Student: What surface does this nanobody cover?

Tutor: Several strands and a neighboring helix on a phosphoesterase from the Asgard group, where hydrophobic side chains lie among charged ones. All structures and binding effects here are computed, not measured.

Student: The target is: MTFKIFIAGDLHIPSRATMLHPKFQAILQDETWDFIVLTGDLTTTKVLKSFQKFLSDSNHLIACRGNMDKLSLPLRPTFNVEGLLFGVFHGTGIYPRGDISQLKAIAREMKVKVLCTGHSHQTFVHKDEEHLILNPGTATGASGGSSWTVDTAVMILSVTSHTKINSYELTLDWYQISPKGKLSCTTKGFQL

The starting nanobody is: DVQLVESGGGLVQPGGSLRLSCAASESIVALSSMAWYRQGPGEQRELVAVIFRSGLIVYADSVKGRFTISRDNAKNMVYLLMSNLRPEDTAVYYCNRRSYGPWGQGTQVTVSS

Predicted structure:
């Protein structure tokens, strides 16, 4: 069985951006998602609720609290996809931003296999024997405060569960928009 | 249970053209984002092209300008027109609903120098 997860973060609407990049909005509207993951810095209830109409189950909107959020959101929510454990953590307090060793410690503490994070406004994908750690960058191109370089991006993760052998095939499609507005996609596969 | 069956592969000389076809067992092409992926020997599967329901199309940089993805909703078909083929395009080509598993058998494209 295959599950589709839309992953985005660091929106900063309305303070730093007015809307999702139109091409990401088109991608978001293209499907009914099994899960939507928001890695924080949204930053309003209106923004949060605007994602609910794209879900097959409104309870599958998983959002963590970012450092700029004033919403009542959990700091480190978890969920599972057919036994594969996911965590969401914005990255507040991690220095330097995106430090893998510290993020792995967070994932271990949360007891999750996959960690979705944000805060740096830069994409990355880290895979080792213990963890898969994903940062989708910023879905609006919002600045990251101390960094002048951001990755305007979203990620789509497809999870295929092989329940008989308790294994998972993951395909990550990450969509990025260049400074000139060009949309590109990179695909990576993982076996967990 | 939807099946996607790839066809149209073969052996072609550099600079040649092929048209790949993907037949769906059900009328899902109009309702889904459809994509072509490829996997070379010893490599991971990579995205070649995607056509979204909205009509948005994205190509991998390596094939942009040479490949064209299209669909025929009435026939429930997806196509990949490949032109100006190069040896590095040699791979098994798969169509998929944007990485929804399971994957089909694919169709082999071989570009011999």
């Amino acid at each position: 069985m295959t599950f589709k997860i839309f992953i985005a973060g660091d929106l900063h609407i309305p303070s730093r951006a007015t809307m999702l990049h139109p091409k990401f909005q088109a991608i978001l509207q293209d499907e009914t998602w099994d899960f939507i993951v928001l890695t924080g810095d949204l930053t309003t209830t209106k923004v949060l609720k605007s994602f609910q109409k794209f879900l097959s189950d409104s309870n599958h909107l998983i959002a963590c609290r970012g450092n700029m959020d004033k919403l009542s959101l959990p700091l480190r929510p978890t969920f599972n996809v057919e036994g594969l454990l996911f965590g969401v953590f914005h990255g507040t307090g991690i220095y330097p931003r995106g430090d893998i060793s510290q993020l792995k410690a967070i994932a271990r503490e949360m007891k999750v296999k996959v960690l979705c994070t944000g805060h740096s406004h830069q994409t990355f994908v880290h895979k080792d024997e213990e963890h898969l750690i994903l940062n989708p960058g910023t879905a609006t191109g919002a600045s990251g405060g101390s960094s002048w370089t951001v990755d305007t991006a979203v990620m789509i993760l497809s999870v295929t569960s092989h329940t008989k052998i308790n294994s998972y095939e993951l395909t990550l499609d990450w969509y990025q928009i260049s400074p000139k507005g060009k949309l590109s996609c990179t695909t990576k596969g993982f076996q967990l | 249970d939807v099946q996607l069956v790839e066809s149209g592969g073969g052996l072609v000389q550099p600079g040649g053209s092929l048209r790949l076809s993907c037949a769906a067992s059900e009328s899902i092409v109009a309702l889904s984002s459809m994509a072509w992926y490829r996997q070379g020997p010893g490599e991971q599967r990579e995205l070649v092209a995607v056509i979204f329901r909205s009509g948005l199309i994205v190509y991998a940089d390596s094939v942009k300008g040479r490949f064209t993805i299209s669909r025929d909703n009435a026939k429930n078909m997806v196509y990949l027109l490949m032109s100006n083929l190069r040896p590095e395009d040699t791979a098994v080509y798969y169509c998929n609903r944007r990485s929804y598993g399971p994957w089909g058998q694919g169709t082999q494209v071989t570009v011999s120098s």

Numbering is sequential along each chain, not an antibody scheme. The binder's CDR3 Gly101 makes a backbone hydrogen bond to target Thr2. True or false: p.Gly101Ala would favor binding.

Tutor: True, as predicted, so it is kept. The bond stays, while binder Arg98 gains a salt bridge to target Asp30 and binder Tyr100 a hydrogen bond to target Glu31. Alanine may steady the loop.

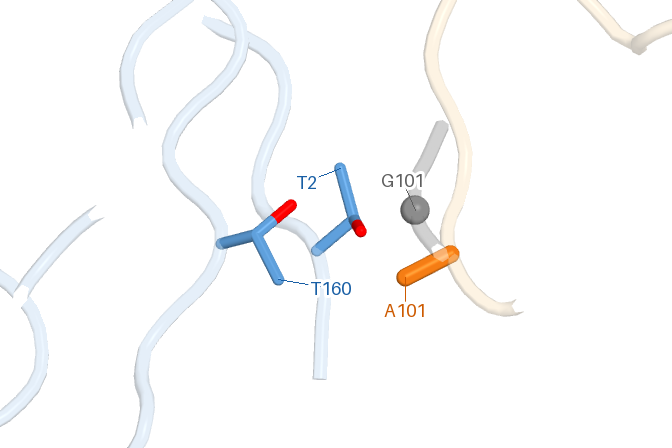
Mutation p.Gly101Ala, with the old residue gray, the new orange, and target Thr2 and Thr160 blue. The close-ups each come from a single predicted structure, whose polar contacts are dashed; some don't hold up in repeat predictions, and the text doesn't count them.

Student: CDR1 Ser33 hydrogen-bonds to target Asp30, and CDR2 Ser54 grazes target Ala26 and Asp30. Would p.Ser33Pro+p.Ser54Gly make binding worse or better?

Tutor: Neither, in the model, so both serines stay. Proline rests against Asp30 without the bond, glycine grazes it, and the two recently gained bonds disappear. New packing, including binder Ala101 against target Thr160, may compensate.

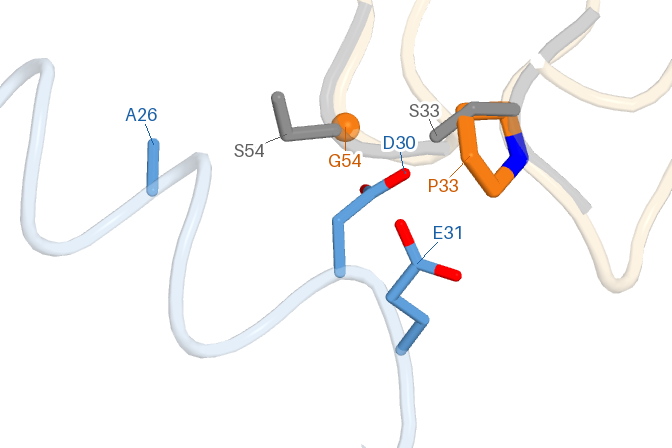
Mutations p.Ser33Pro+p.Ser54Gly with target Ala26, Asp30 and Glu31.

Student: CDR3 Ser99 lies against target Thr171. Is p.Ser99Gly a gain, loss or wash?

Tutor: A predicted wash, and not adopted. Glycine only brushes target Thr2, Ser158 and Thr160, suggesting that serine's packing adds little.

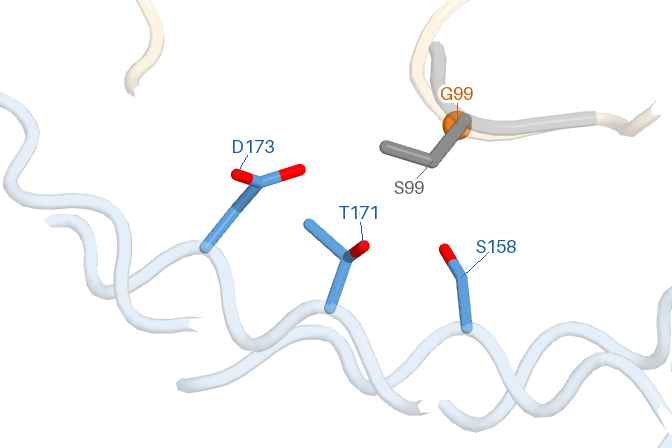
Mutation p.Ser99Gly with target Ser158, Thr171 and Asp173.

Student: CDR3 Arg97 just reaches target Lys4. How does p.Arg97Tyr compare with the best design so far?

Tutor: Its predicted affinity falls short. Tyrosine finds no lasting contact, and binder Tyr100 and Ala101 lose their hydrogen bonds. Arginine stays, and may support the loop's shape.

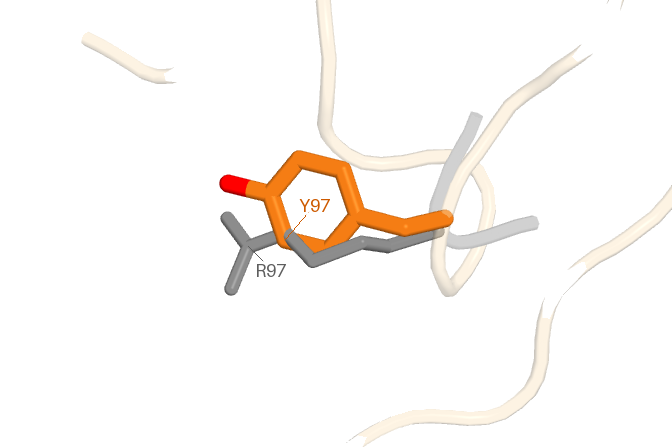
Mutation p.Arg97Tyr, with no target residue near enough to draw.

Student: CDR2 Val50 lightly touches target Tyr175. True or false: p.Val50Trp would favor binding.

Tutor: False; it is expected to disfavor binding strongly. No reliable bound arrangement emerges, so crowding by the large ring is only a guess.

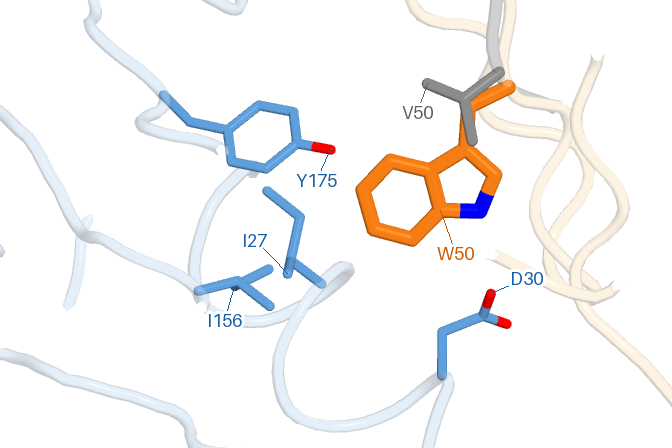
Mutation p.Val50Trp with target Ile27, Asp30, Ile156 and Tyr175.

Student: Would p.Val50Met, at that same light contact, be worse or better?

Tutor: Worse, by prediction. Methionine still only skims target Tyr175, and binder Tyr100 loses its bond to target Glu31. Both replacements suggest that compact valine fits better, and it stays.

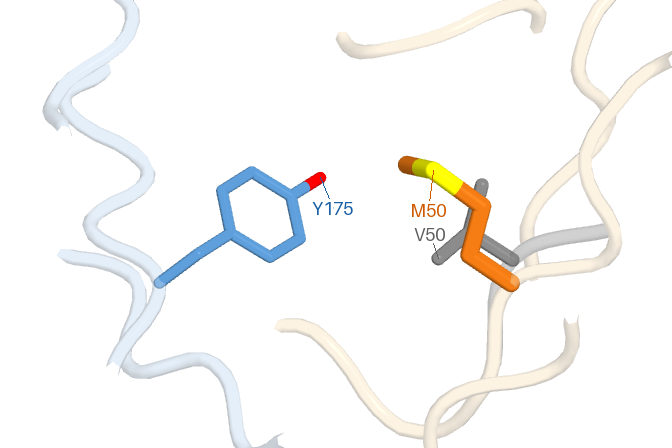
Mutation p.Val50Met with target Tyr175.

Student: CDR2 Phe52 nestles against target Ile27, Asp30 and Tyr175. Quick check on p.Phe52Tyr: gain, loss or wash?

Tutor: A computed loss, so phenylalanine remains. The mutant's placement is too uncertain to read contacts from, but a hydroxyl may suit this largely hydrophobic spot poorly.

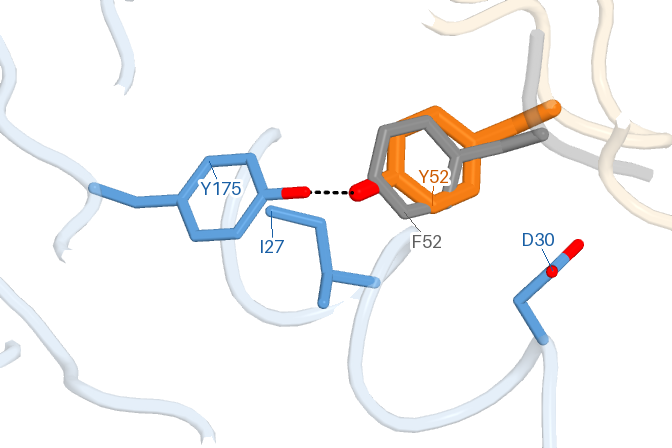
Mutation p.Phe52Tyr with target Ile27, Asp30 and Tyr175.

Student: CDR3 Arg98 forms salt bridges with target Asp30 and Glu31. Its backbone hydrogen-bonds to target Lys4, whose positive charge lies near its own. How does p.Arg98Pro compare?

Tutor: It falls far short in predicted affinity and is dropped. There is no trustworthy structure, but proline lacks a backbone NH and restricts the chain, which could disrupt the bond to Lys4.

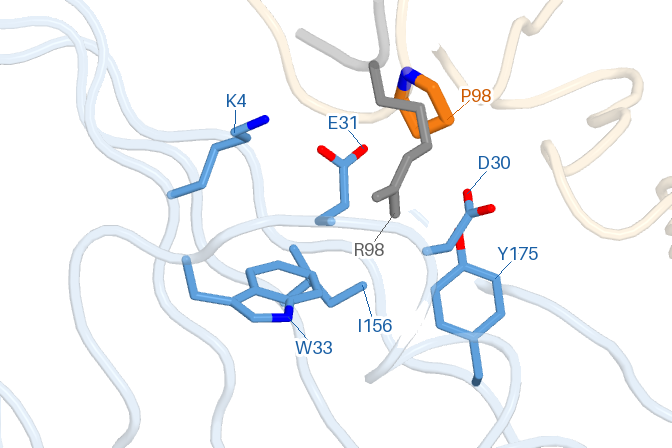
Mutation p.Arg98Pro with target Lys4, Asp30, Glu31, Trp33, Ile156 and Tyr175.

Student: True or false: p.Arg98Gln, replacing that same salt-bridging arginine, would favor binding.

Tutor: True in the model, and it carries forward. Glutamine gives up the salt bridges, keeps the backbone bond to target Lys4 and hydrogen-bonds to target Tyr175. That bond and relief from repulsion by Lys4 probably outweigh the loss.

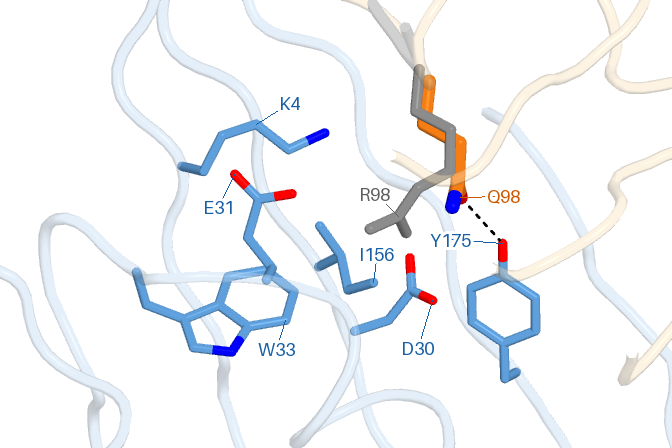
Mutation p.Arg98Gln with target Lys4, Asp30, Glu31, Trp33, Ile156 and Tyr175.

Student: Binder Tyr100 leans on target Thr2 and Lys4 and bonds to Glu31. Binder Ala101 bonds to target Thr2 and touches Thr160. Would p.Tyr100Arg+p.Ala101Gly be worse or better?

Tutor: Worse, as modelled, so neither is kept. Arginine forms salt bridges with target Glu31 and Asp34, but both the packing and the backbone bond at Thr2 vanish. Exposed salt bridges may not repay that, though the two mutations' effects cannot be separated.

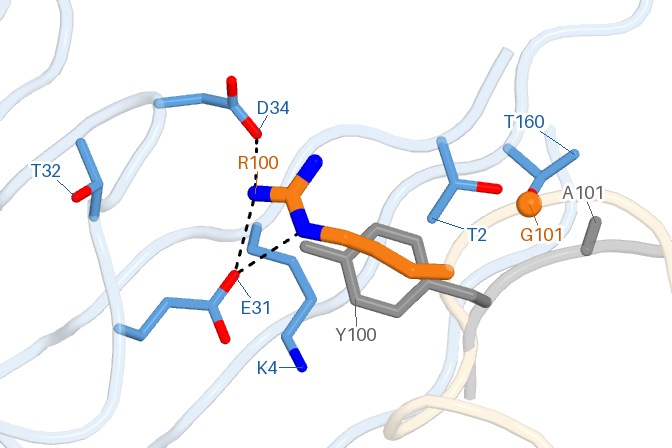
Mutations p.Tyr100Arg+p.Ala101Gly with target Thr2, Lys4, Glu31, Thr32, Asp34 and Thr160.

Student: CDR2 Val58 sits against target Tyr175, Leu183 and Ser184. Gain, loss or wash for p.Val58Ala?

Tutor: A predicted gain, which is retained. Alanine contacts target Tyr175, Leu183 and Cys185. In the binder's framework, Tyr37 gains a hydrogen bond to target Asp173, and Leu47 meets target Asp173 and Tyr175. A smaller side chain may let this face settle closer.

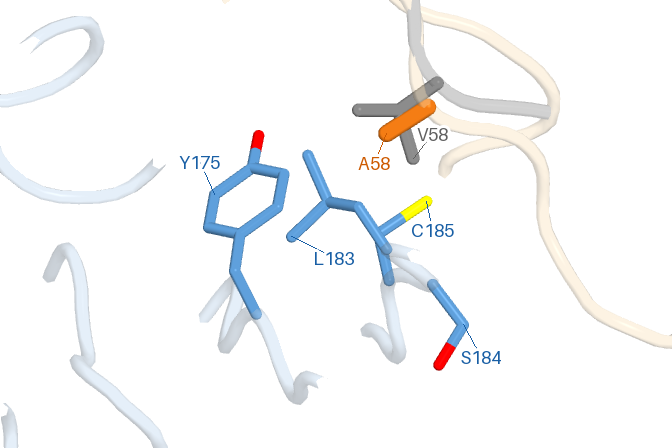
Mutation p.Val58Ala with target Tyr175, Leu183, Ser184 and Cys185.

Student: Binder Ser99 still rests on target Thr171. How does p.Ser99Gly compare with the best design so far at this point?

Tutor: It outperforms it in predicted affinity and is adopted. Glycine again only brushes the target, but binder Tyr37 gains packing against target Asp173, and binder Ala101 against target Thr160. Since it was neutral earlier, its flexibility may pay only alongside the intervening mutations.

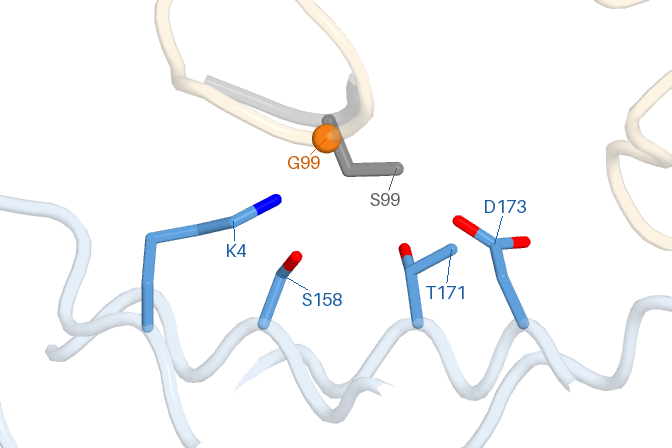
Mutation p.Ser99Gly with target Lys4, Ser158, Thr171 and Asp173.

Student: In CDR1, Ser32 has no stable contact, and Ser33 hydrogen-bonds to target Asp30. True or false: p.Ser32Asn+p.Ser33Ala would favor binding.

Tutor: True, by prediction, and both are kept. Asparagine grazes target Asp30 and Glu31, alanine's backbone bonds to Asp30, and binder Gln98 adds a backbone bond to target Ser158. The hydroxyl at 33 seems dispensable, but neither mutation alone can be credited.

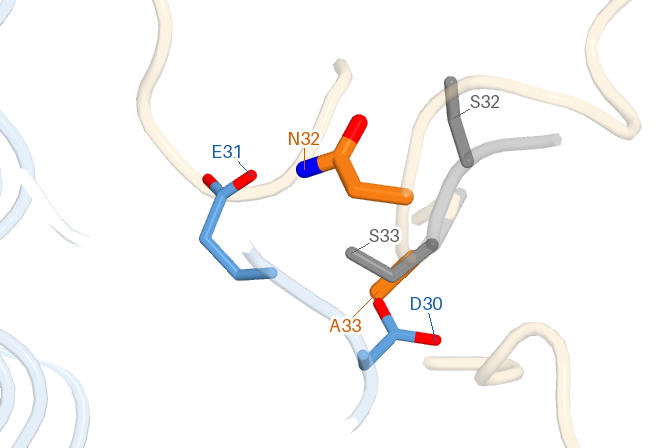
Mutations p.Ser32Asn+p.Ser33Ala with target Asp30 and Glu31.

Student: CDR2 Leu56 fits against target Lys23, Ile27 and Leu183. Would p.Leu56Gly make binding worse or better?

Tutor: Far worse, in the prediction, so leucine stays. Glycine holds no steady contact, and binder Arg53 loses its salt bridge to target Asp30. Leucine probably provides a hydrophobic anchor spanning helix and strand.

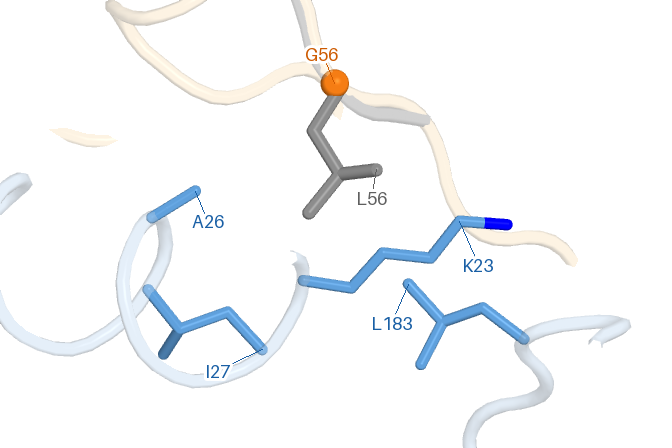
Mutation p.Leu56Gly with target Lys23, Ala26, Ile27 and Leu183.

Student: Binder Ala33 has that backbone bond to target Asp30. Is p.Ala33His a gain, loss or wash?

Tutor: A modelled loss, so it is set aside. Histidine adds a hydrogen bond to Asp30, but binder Arg53 loses its bond to that residue's backbone. The ring may disturb its neighbors.

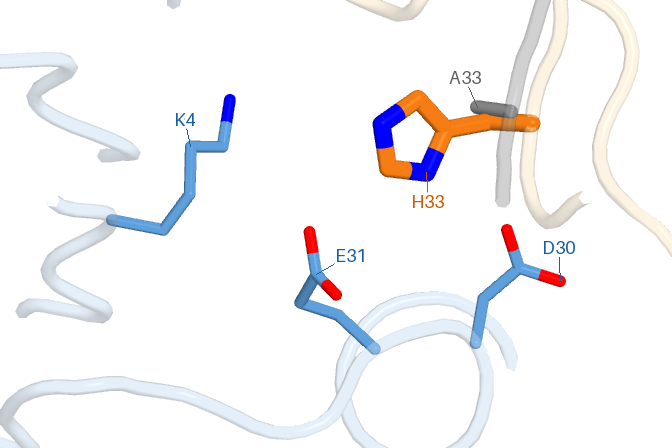
Mutation p.Ala33His with target Lys4, Asp30 and Glu31.

Student: Binder Ala33 and Phe52 both meet target Asp30, and the phenylalanine also touches target Ile27 and Tyr175. How does p.Ala33His+p.Phe52Tyr compare?

Tutor: This mutant falls far short in computed affinity and is dropped. Histidine hydrogen-bonds to Asp30 and tyrosine to Tyr175, yet binder Arg53 and Ala58 lose packing against target Asp30 and Cys185, respectively. Each mutation was also unfavorable alone, so added bulk may cost more than the bonds return.

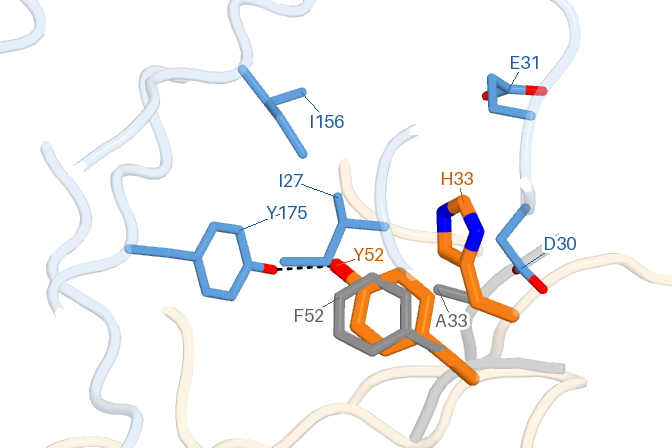
Mutations p.Ala33His+p.Phe52Tyr with target Ile27, Asp30, Glu31, Ile156 and Tyr175.

Student: Binder Ala101 has a backbone bond to target Thr2 and lies against Thr160. True or false: p.Ala101Leu would favor binding.

Tutor: False; it is predicted to disfavor binding, so alanine stays. Leucine still touches Thr160 but loses the Thr2 bond, and binder Gln98 loses its bond to target Ser158. The larger side chain may displace the loop.

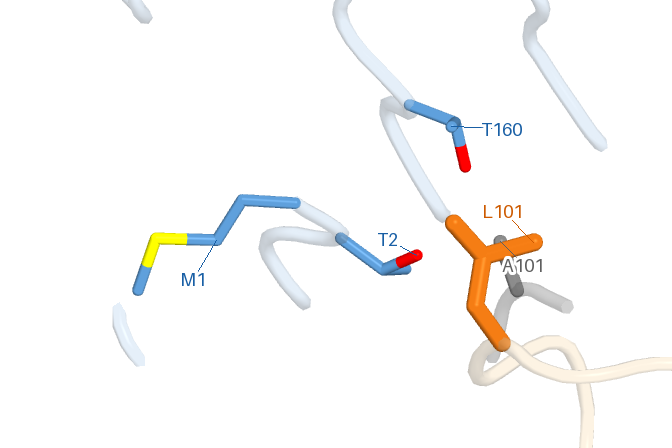
Mutation p.Ala101Leu with target Met1, Thr2 and Thr160.

Student: Which design is best overall?

Tutor: The one carrying p.Ser32Asn+p.Ser33Ala+p.Val58Ala+p.Arg98Gln+p.Ser99Gly+p.Gly101Ala. It is predicted to bind far better than the start, with a confidently modelled interface.

Its sequence is: DVQLVESGGGLVQPGGSLRLSCAASESIVALNAMAWYRQGPGEQRELVAVIFRSGLIAYADSVKGRFTISRDNAKNMVYLLMSNLRPEDTAVYYCNRQGYAPWGQGTQVTVSS

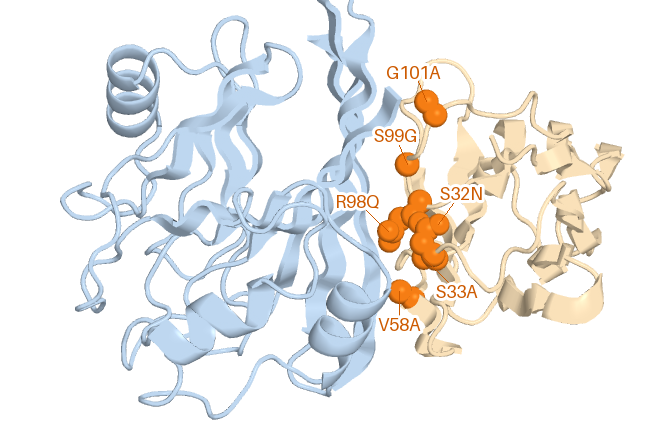
The final complex, with the target pale blue, the binder pale orange and side chains that differ from the start as orange spheres.

Student: What does this target want from a binder?

Tutor: The predictions favor hydrophobic cover over target Ile27, Tyr175, Leu183 and Cys185, supplied by binder Leu47, Phe52 and Leu56 alongside compact Val50 and Ala58. Polar contacts surround it: binder Ala33 and Arg53 hold target Asp30, while framework Tyr37 and Arg45 meet target Asp173 and Glu169.

In CDR3 they favor keeping Arg97 and Tyr100, with neutral glutamine at 98, alanine at 101 and, in this setting, glycine at 99. That loop makes backbone bonds to target Thr2, Lys4 and Ser158.

They disfavor bulk at binder positions 33, 50 and 101, a hydroxyl at 52, proline at 98 and removing the side chain at 56. An extra hydrogen bond or salt bridge is no promise of a predicted gain when existing contacts are lost to make it.